Client: What surface of the target does this antibody cover?

Consultant: A mostly helical face of an HPt domain-containing protein from Selenomonas, where lysines and small polar residues lie among phenylalanines and leucines. Every structure and outcome here is a computer prediction, not a measurement.

Client: Here is the target: MEQLEIKQILSDAGTDYNKGLERFMGNVALYHKFLLKFLDDSSFAKFKESFAASDMEQAAKSVHTLKGTAGNLSLMSLFTAADEMVQALRVGKSSQETGPLAEQVEKVYNETCEAIRKTIK

And the starting antibody Fv: VH: EVQLVESGGGLVKPGGSLRLSCAASGFTFSKYDMHWVRQTPEKRLEWVATIDEDGEYTYFPDSVKGRFTISRDNAKNSLYLQMNSLRAEDTAVYYCARLLDIIQGPDDDGNDVWGQGTTVTVSS VL: DIVMTQTPLSLSVTPGQPASISCKSSQRDDYDYVVGDVNWYLQKPGQSPQLLIYYDIDRASGVPDRFSGSGSGTDFTLKISRVEAEDVGVYYCMQSTPISYTFGGGTKVEIK

Structure prediction before any mutation:
């Protein structure tokens, strides 16, 4: 798959491809390798499990990790969704407020991962 | 228990060569990028080499590029640093390390892991 | 290349008092808020470095809550709310990229 097509797929899913590539010093192969490594990251799964169990200390740690990894890859839609959850958990917002944020993190996580998977076909 | 054990340090003359080894245990070695970090006599920490999990990519700072090579043997859970054209400035304690990268946060195999270090002295 | 300028070079702290260590990166981060690429290490006397803080603010497993990290742009800070005798050693910041790692010069922390 050509780089321009990969860029379009990822950008449509909320990745700032040019900024991500710049962070990897313009090394296209290396940037794409790290995007694929993200599919093996466990921080979302740990967040989902902790949040469902009402372990908010662990949920906050896990979603903060997800925010960091997303930011380092310029997965900006995911970064934004994770950051909103981090902020809500930090100030102790209620389940009525954090529940929809968790659903948004999951939705954007799944969309981001699906876009990355398309790039390896 | 996660463990890294370095060996192969010693005294060598300028221009000489030395090969360091690191034995890993207690984690799935082939899943992780691995690193060499050195500590100078002035106690400065300096990264000197990285190799990715399958050995496809290697990275070095300009200070050692072209003189040092890094390799791994995933079947033996071993990491190596070949140091050539050694200089007095290369005198340091050399650590084998598994460092967190920008993607891989802490997991059940642990976080950051450092060995105890092996001393390299480059002196006439 | 990145240069991490760490200050102060040394601290002498009365037990129970706070301490603060600063790191400044030569490389700009264009985000409006902290993007986690700075770690903090403690090297106790006679030991290897050990991770205290990763991703700018997260404490590593087993690290007491008196340690906290913060940062924005190019400025990063490690705070110890109440220094204890076991906190003596040399502290290092480190900034990573996909292809490089850069340590600060270190800050020696001693107890008065």
């Amino acid at each position: 798959m050509e780089q321009l097509e990969i860029k379009q797929i990822l950008s449509d899913a909320g990745t700032d491809y040019n900024k991500g590539l710049e962070r990897f010093m313009g090394n296209v192969a290396l940037y794409h390798k790290f995007l694929l490594k993200f599919l093996d990251d466990s921080s979302f799964a740990k967040f989902k499990e902790s949040f469902a169990a009402s372990d908010m200390e662990q949920a906050a740690k896990s979603v903060h990790t997800l925010k960091g990894t997303a930011g380092n890859l310029s997965l900006m839609s995911l970064f934004t969704a994770a950051d909103e959850m981090v902020q809500a958990l930090r100030v102790g917002k209620s389940s009525q407020e954090t529940g929809p944020l968790a659903e948004q993190v999951e939705k954007v996580y799944n969309e981001t991962c699906e876009a990355i998977r398309k790039t390896i076909k | 228990e996660v463990q890294l054990v370095e060996s192969g340090g010693g005294l060598v003359k300028p221009g000489g060569s030395l090969r360091l080894s690191c034995a890993a245990s207690g984690f799935t070695f082939s899943k992780y990028d691995m690193h060499w970090v050195r500590q100078t006599p002035e106690k400065r920490l300096e990264w000197v080499a990285t190799i990715d999990e399958d050995g496809e990519y290697t990275y070095f700072p300009d200070s050692v590029k072209g003189r040092f090579t890094i390799s791994r043997d995933n079947a033996k859970n071993s990491l190596y640093l070949q140091m050539n054209s050694l200089r007095a400035e290369d005198t340091a304690v050399y650590y084998c390390a598994r460092l967190l990268d920008i993607i891989q946060g802490p997991d059940d195999d642990g976080n950051d892991v450092w060995g105890q270090g092996t001393t390299v002295t480059v002196s006439s | 290349d990145i240069v991490m300028t760490q200050t102060p070079l040394s601290l002498s702290v009365t037990p129970g008092q706070p301490a603060s260590i600063s790191c400044k990166s030569s490389q700009r981060d264009d985000y409006d808020y902290v993007v986690g690429d700075v770690n903090w290490y403690l090297q106790k006397p006679g030991q290897s470095p050990q991770l205290l803080i990763y991703y700018d603010i997260d404490r590593a497993s087993g690290v007491p809550d008196r340690f906290s990290g913060s940062g924005s742009g190019t400025d990063f800070t490690l705070k110890i709310s109440r220094v204890e005798a076991e906190d003596v050693g040399v502290y290092y910041c480190m900034q990573s990229t996909p292809i490089s790692y850069t340590f600060g010069g270190g800050t020696k922390v001693e107890i008065k």

Numbering runs sequentially along each chain, without an antibody scheme. The first step changes heavy-chain tyrosine 57 to aspartate, in CDR-H2. What happens?

Consultant: Predicted affinity is about the same. The ring packs against target Lys33, whereas aspartate forms a salt bridge with it, apparently an even trade. The parent sequence, meaning the best design so far, stays as it is.

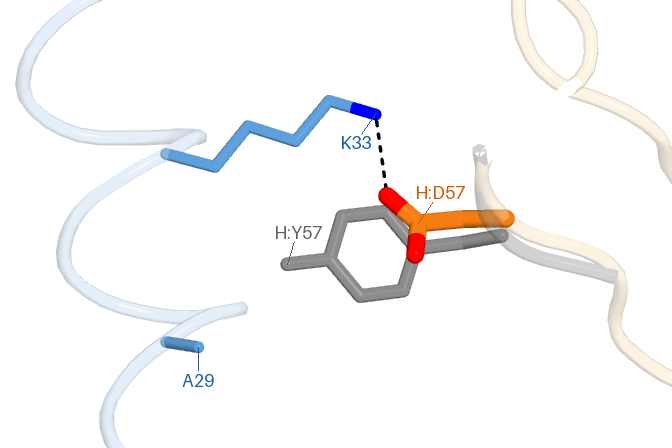
Heavy-chain tyrosine 57 to aspartate, with the old side chain gray, the new one orange, and target Ala29 and Lys33 blue. Dashes in these pictures mark polar contacts in a single prediction; the text follows the consensus of the predictions, so the two can differ.

Client: What about heavy-chain isoleucine 102 to threonine in CDR-H3, with light-chain isoleucine 99 to tryptophan in CDR-L3?

Consultant: The calculation is indifferent, so neither is kept. Threonine retains the backbone hydrogen bond to target Asn72 and adds another hydrogen bond there, but gives up packing on target Phe34. The tryptophan reaches target Leu30 and Phe34 in place of Met25. Gains and losses may cancel.

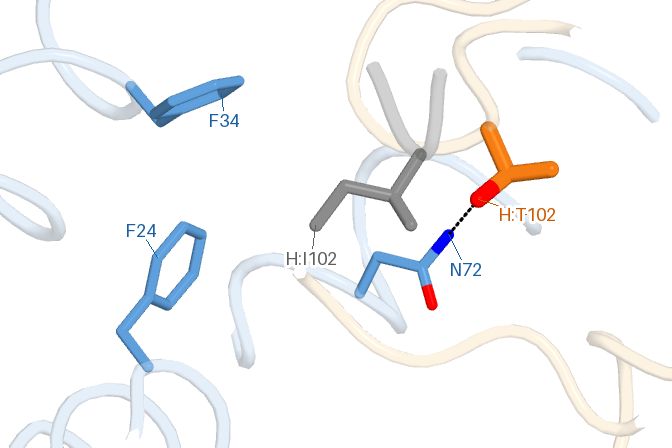
Heavy-chain isoleucine 102 to threonine, with target Phe24, Phe34 and Asn72.

Client: And heavy-chain tyrosine 57 to tryptophan?

Consultant: Predicted binding holds level. The larger ring spreads across target Asn27, Ala29 and Leu30 as well as Lys33, but covering more surface brings no evident benefit, and tyrosine stays.

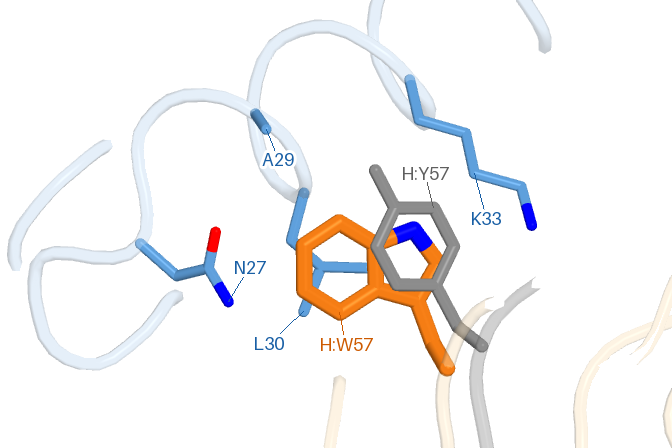
Heavy-chain tyrosine 57 to tryptophan, with target Asn27, Ala29, Leu30 and Lys33.

Client: How does heavy-chain glutamate 53 to histidine fare, in CDR-H2?

Consultant: It is neither favored nor disfavored by the calculation, and is set aside. A salt bridge to target Lys33 dwindles to a glancing touch. Heavy-chain Asp52 also pairs with that lysine, which may make a second acid dispensable.

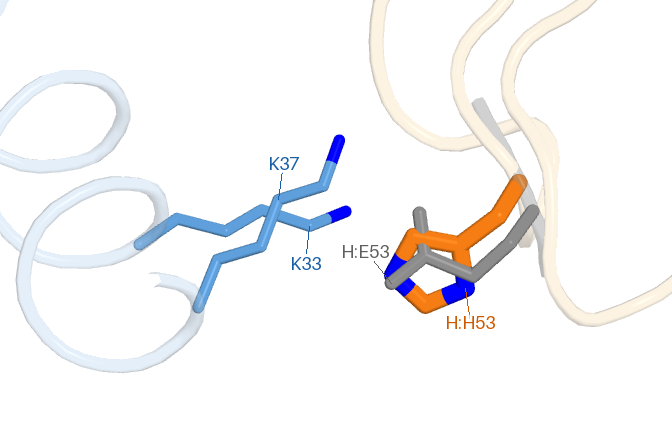
Heavy-chain glutamate 53 to histidine, with target Lys33 and Lys37.

Client: The next step is light-chain tyrosine 31 to asparagine, in CDR-L1.

Consultant: Predicted affinity hardly moves, so the parent sequence stands. Tyrosine rests against target Lys19, while the shorter asparagine finds no lasting partner. Either that packing matters little, or new contacts elsewhere, with target Ala29 and Gly68, compensate.

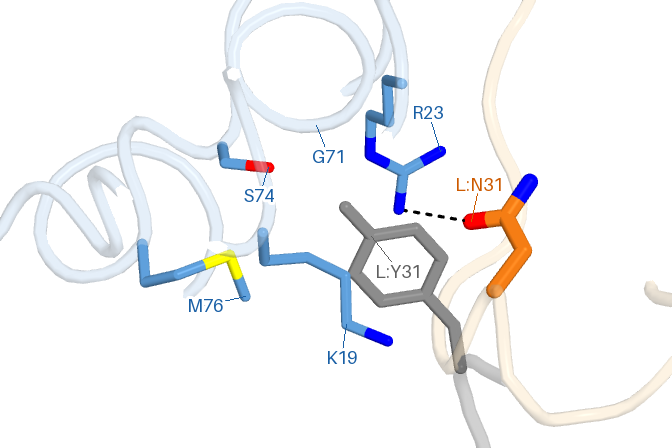
Light-chain tyrosine 31 to asparagine, with target Lys19, Arg23 and Gly71.

Client: What of heavy-chain aspartate 33 to tryptophan in CDR-H1, together with heavy-chain aspartate 52 to glutamine in CDR-H2?

Consultant: The pair is predicted to weaken binding greatly and is dropped. In the parent sequence, heavy-chain Asp33 and Asp52 form salt bridges with target Lys37 and Lys33, respectively. The variant cannot be placed reliably on the target, so its contacts are unknown. Lost charge pairing or the tryptophan's bulk could be responsible, and neither edit can be blamed alone.

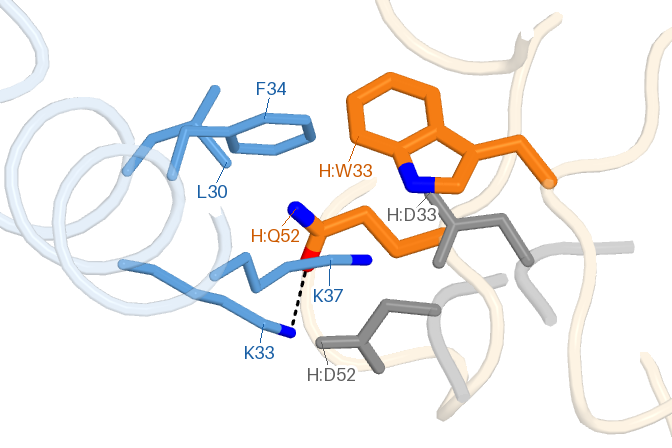
Heavy-chain aspartate 33 to tryptophan and aspartate 52 to glutamine, with target Leu30, Lys33, Phe34 and Lys37.

Client: And light-chain valine 35 to tryptophan, in CDR-L1?

Consultant: The complex is predicted to be about as stable as before. Valine lies against target Gly71, whereas tryptophan lies against target Arg23. Aromatic rings often stack well on arginine, but here one contact simply replaces another, and valine remains.

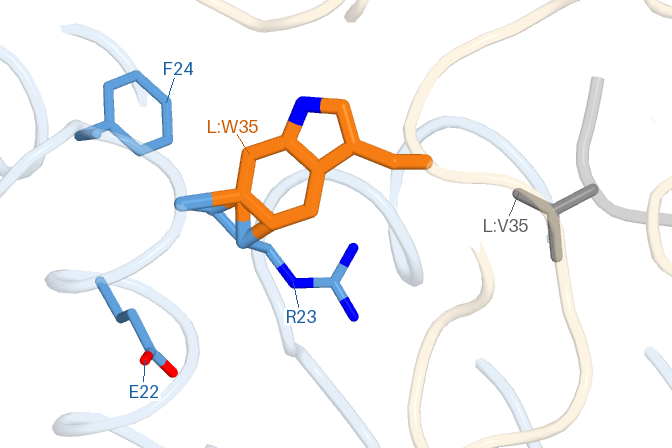
Light-chain valine 35 to tryptophan, with the old binder laid onto the new pose beside target Glu22, Arg23 and Phe24.

Client: Suppose heavy-chain isoleucine 102 to tryptophan comes with light-chain proline 98 to methionine, in CDR-L3?

Consultant: There is no real change in predicted affinity, and neither carries forward. Tryptophan keeps packing on target Asn72 and reaches Phe24 and Leu73, but loses Phe34 and the backbone hydrogen bond to Asn72. Methionine meets target Phe24, as proline does. The added bulk seems only to redistribute the packing.

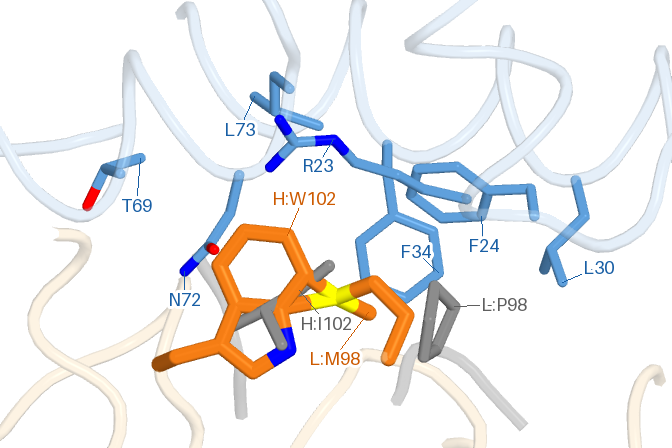
Heavy-chain isoleucine 102 to tryptophan and light-chain proline 98 to methionine, with target Phe24, Phe34, Asn72 and Leu73.

Client: How about heavy-chain tyrosine 57 to lysine plus light-chain tyrosine 31 to isoleucine?

Consultant: Predicted affinity is lower, so both tyrosines stay. Their packing on target Lys33 and Lys19 disappears: the new lysine only grazes target Ala29, and isoleucine has no stable contact. Since asparagine is tolerated at light-chain 31, a positive charge near target Lys33 is a plausible cause, though this step does not separate the edits.

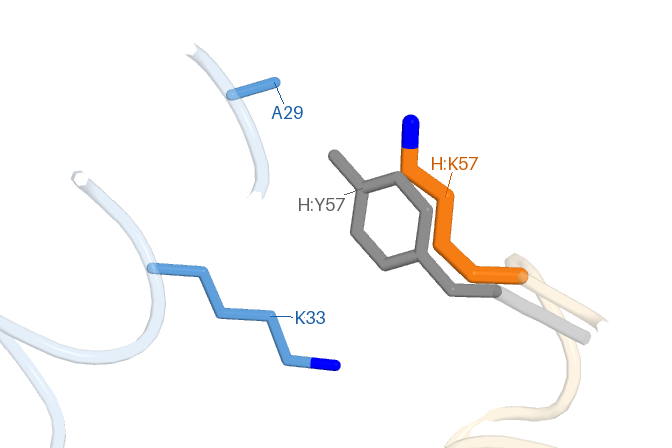
Heavy-chain tyrosine 57 to lysine, with target Ala29 and Lys33.

Client: What does heavy-chain aspartate 108 to glutamine do, in CDR-H3?

Consultant: It leaves predicted binding much as it is and is not adopted. Aspartate only brushes target Lys46, and glutamine makes no persistent contact, so this charge appears to contribute little.

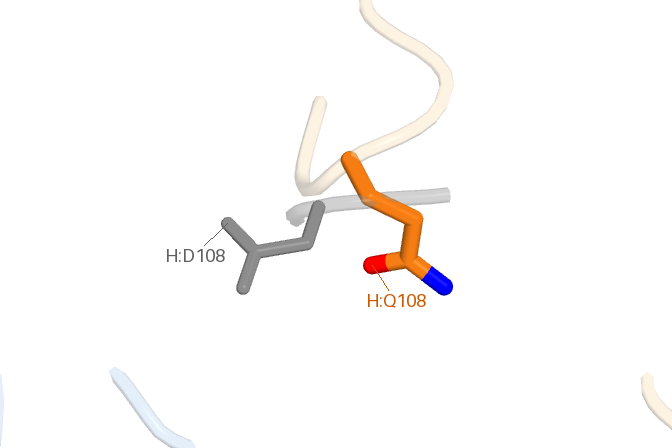
Heavy-chain aspartate 108 to glutamine, with no target residue close enough to draw.

Client: And heavy-chain glycine 110 to leucine, in the same loop?

Consultant: This edit is predicted to strengthen binding and enters the parent sequence. Glycine has no regular partner and leucine merely skims target Thr65, so direct contact explains little. Elsewhere, heavy-chain Ile102 gains a backbone hydrogen bond to target Thr69, and heavy-chain Ile103 moves from target Phe34 to Phe38 and Asp41. Replacing a flexible glycine may settle the loop into a better-fitting shape.

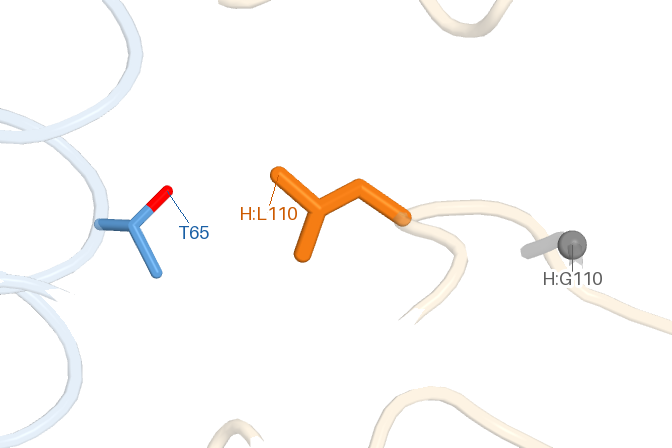
Heavy-chain glycine 110 to leucine, with the old binder laid onto the new pose beside target Thr65.

Client: On that parent sequence, what about light-chain proline 98 to leucine?

Consultant: The calculation has no clear preference, so proline stays. Both residues pack on target Phe24, and leucine exchanges target Arg23 for Asn72. Like methionine earlier, it suggests that several nonpolar side chains can cover this phenylalanine.

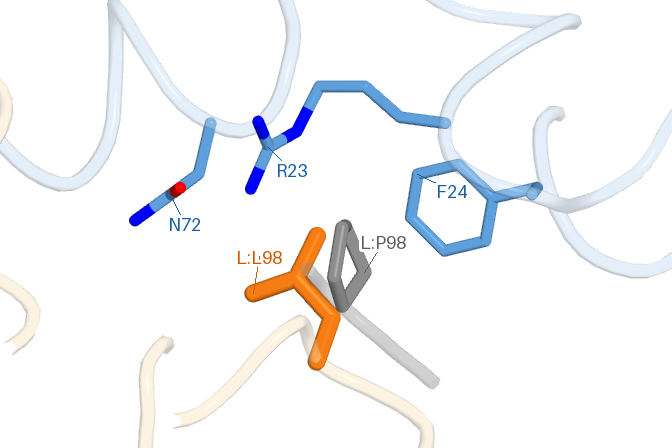
Light-chain proline 98 to leucine, with target Arg23, Phe24 and Asn72.

Client: Next is light-chain isoleucine 57 to alanine, in CDR-L2.

Consultant: Predicted affinity is similar, and isoleucine is retained. Packing on target His64 shrinks to faint contact with His64 and Arg90. New hydrogen bonds, from the heavy-chain Gly105 backbone to target Lys46 and from light-chain Tyr31 to target Asp16, may offset the loss.

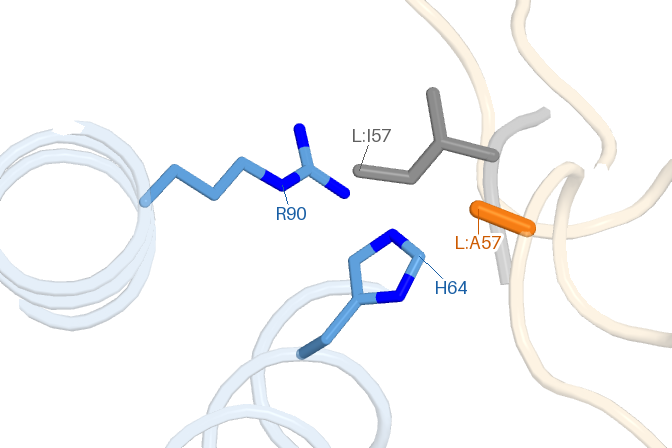
Light-chain isoleucine 57 to alanine, with target His64 and Arg90.

Client: What happens with heavy-chain isoleucine 102 to leucine?

Consultant: Leucine is favored by the calculation and carries forward. It keeps the packing on target Phe34 and Asn72 and the backbone hydrogen bond to Thr69, while adding packing on Thr69 and Leu73. Heavy-chain Pro106 also meets target Ser42, although light-chain Asp37 loses its salt bridge to target Arg23. Leucine is the same size as isoleucine but branches farther from the backbone, so shape probably matters here.

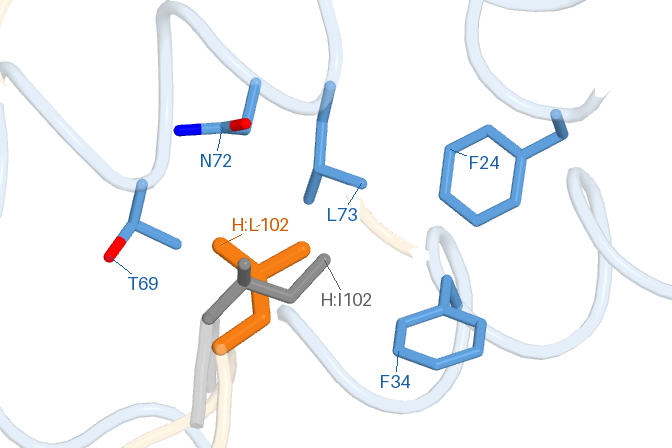
Heavy-chain isoleucine 102 to leucine, with target Phe34, Thr69, Asn72 and Leu73.

Client: And light-chain aspartate 37 to phenylalanine in CDR-L1, with light-chain tyrosine 55 to phenylalanine in CDR-L2?

Consultant: Together they are predicted to stabilize the complex, and both are kept. Light-chain Asp37 has no steady partner by now, whereas phenylalanine lies across target Thr65, Gly68 and Thr69, where the glycine plausibly leaves room for a ring. Light-chain 55 packs on target Thr65 with or without its hydroxyl. Light-chain Gly36 gains a backbone hydrogen bond to target Asn72, while heavy-chain Leu102 loses its bond to target Thr69 and its contact with Leu73. The new ring is a tempting explanation, but the credit belongs to the pair.

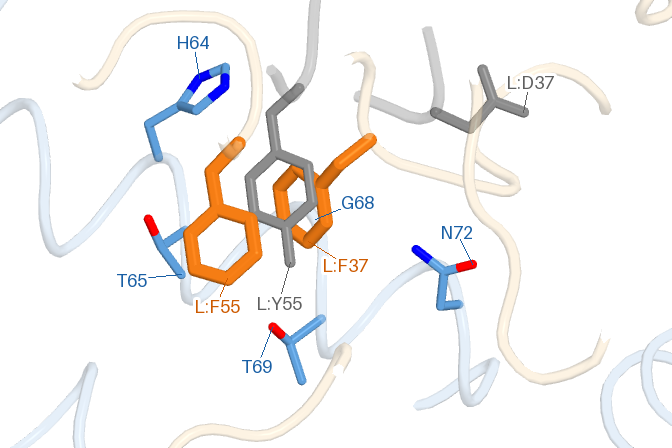
Light-chain aspartate 37 to phenylalanine and tyrosine 55 to phenylalanine, with target Thr65, Gly68, Thr69 and Asn72.

Client: How does light-chain isoleucine 57 to leucine compare?

Consultant: Predicted binding is essentially unchanged, so the parent sequence stands. Both isomers rest on target Lys61 and His64. Heavy-chain Asp54 loses a salt bridge to target Lys33 at no apparent cost.

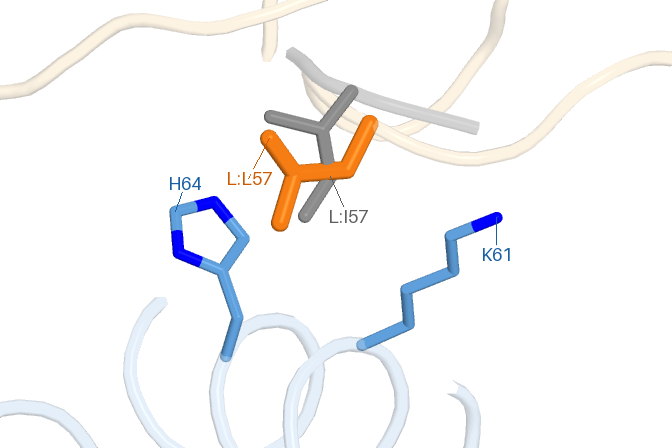
Light-chain isoleucine 57 to leucine, with target Lys61 and His64.

Client: Which design ranks best overall?

Consultant: The one combining heavy-chain Leu102 and Leu110 with light-chain Phe37 and Phe55. Its predicted affinity is far higher than the starting design's, and its interface is modelled with confidence.

Its sequence is: VH: EVQLVESGGGLVKPGGSLRLSCAASGFTFSKYDMHWVRQTPEKRLEWVATIDEDGEYTYFPDSVKGRFTISRDNAKNSLYLQMNSLRAEDTAVYYCARLLDLIQGPDDDLNDVWGQGTTVTVSS VL: DIVMTQTPLSLSVTPGQPASISCKSSQRDDYDYVVGFVNWYLQKPGQSPQLLIYFDIDRASGVPDRFSGSGSGTDFTLKISRVEAEDVGVYYCMQSTPISYTFGGGTKVEIK

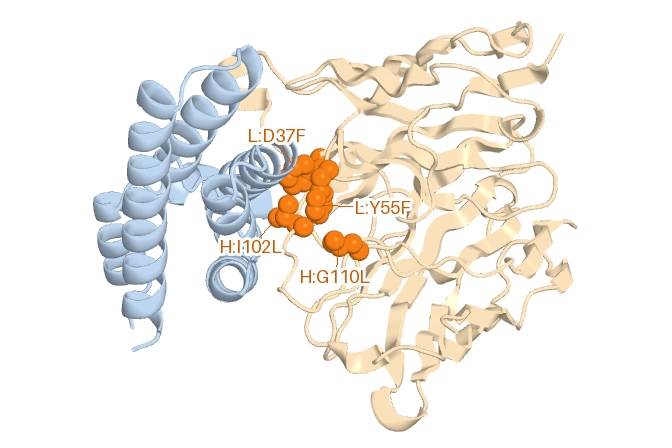
The whole final complex, with the target pale blue, the binder pale orange, and side chains that differ from the start as orange spheres.

Client: So what does this target want from a binder?

Consultant: The predictions favor acidic residues facing target Lys33 and Lys37, supplied here by heavy-chain Asp52, Glu53 and Asp54, alongside broad nonpolar packing. Heavy-chain Tyr57 and Tyr59 cover target Leu30, heavy-chain Ile103 covers target Phe34 and Phe38, and light-chain Pro98 and Ile99 cover target Phe24.

In CDR-H3, they favor leucine at heavy-chain 102, against target Asn72, and at heavy-chain 110, perhaps for loop shape. They also favor the phenylalanine pair at light-chain 37 and 55, over the target helix bearing Thr65, Gly68 and Thr69. Backbone hydrogen bonds from heavy-chain Gln104 to target Ser42 and from light-chain Gly36 to target Asn72 accompany that packing.

The calculation disfavors replacing heavy-chain Asp33 and Asp52 together with larger neutral residues, and combining lysine at heavy-chain 57 with isoleucine at light-chain 31. Size alone is a poor guide, since tryptophan at heavy-chain 57 or light-chain 35 brings no predicted gain.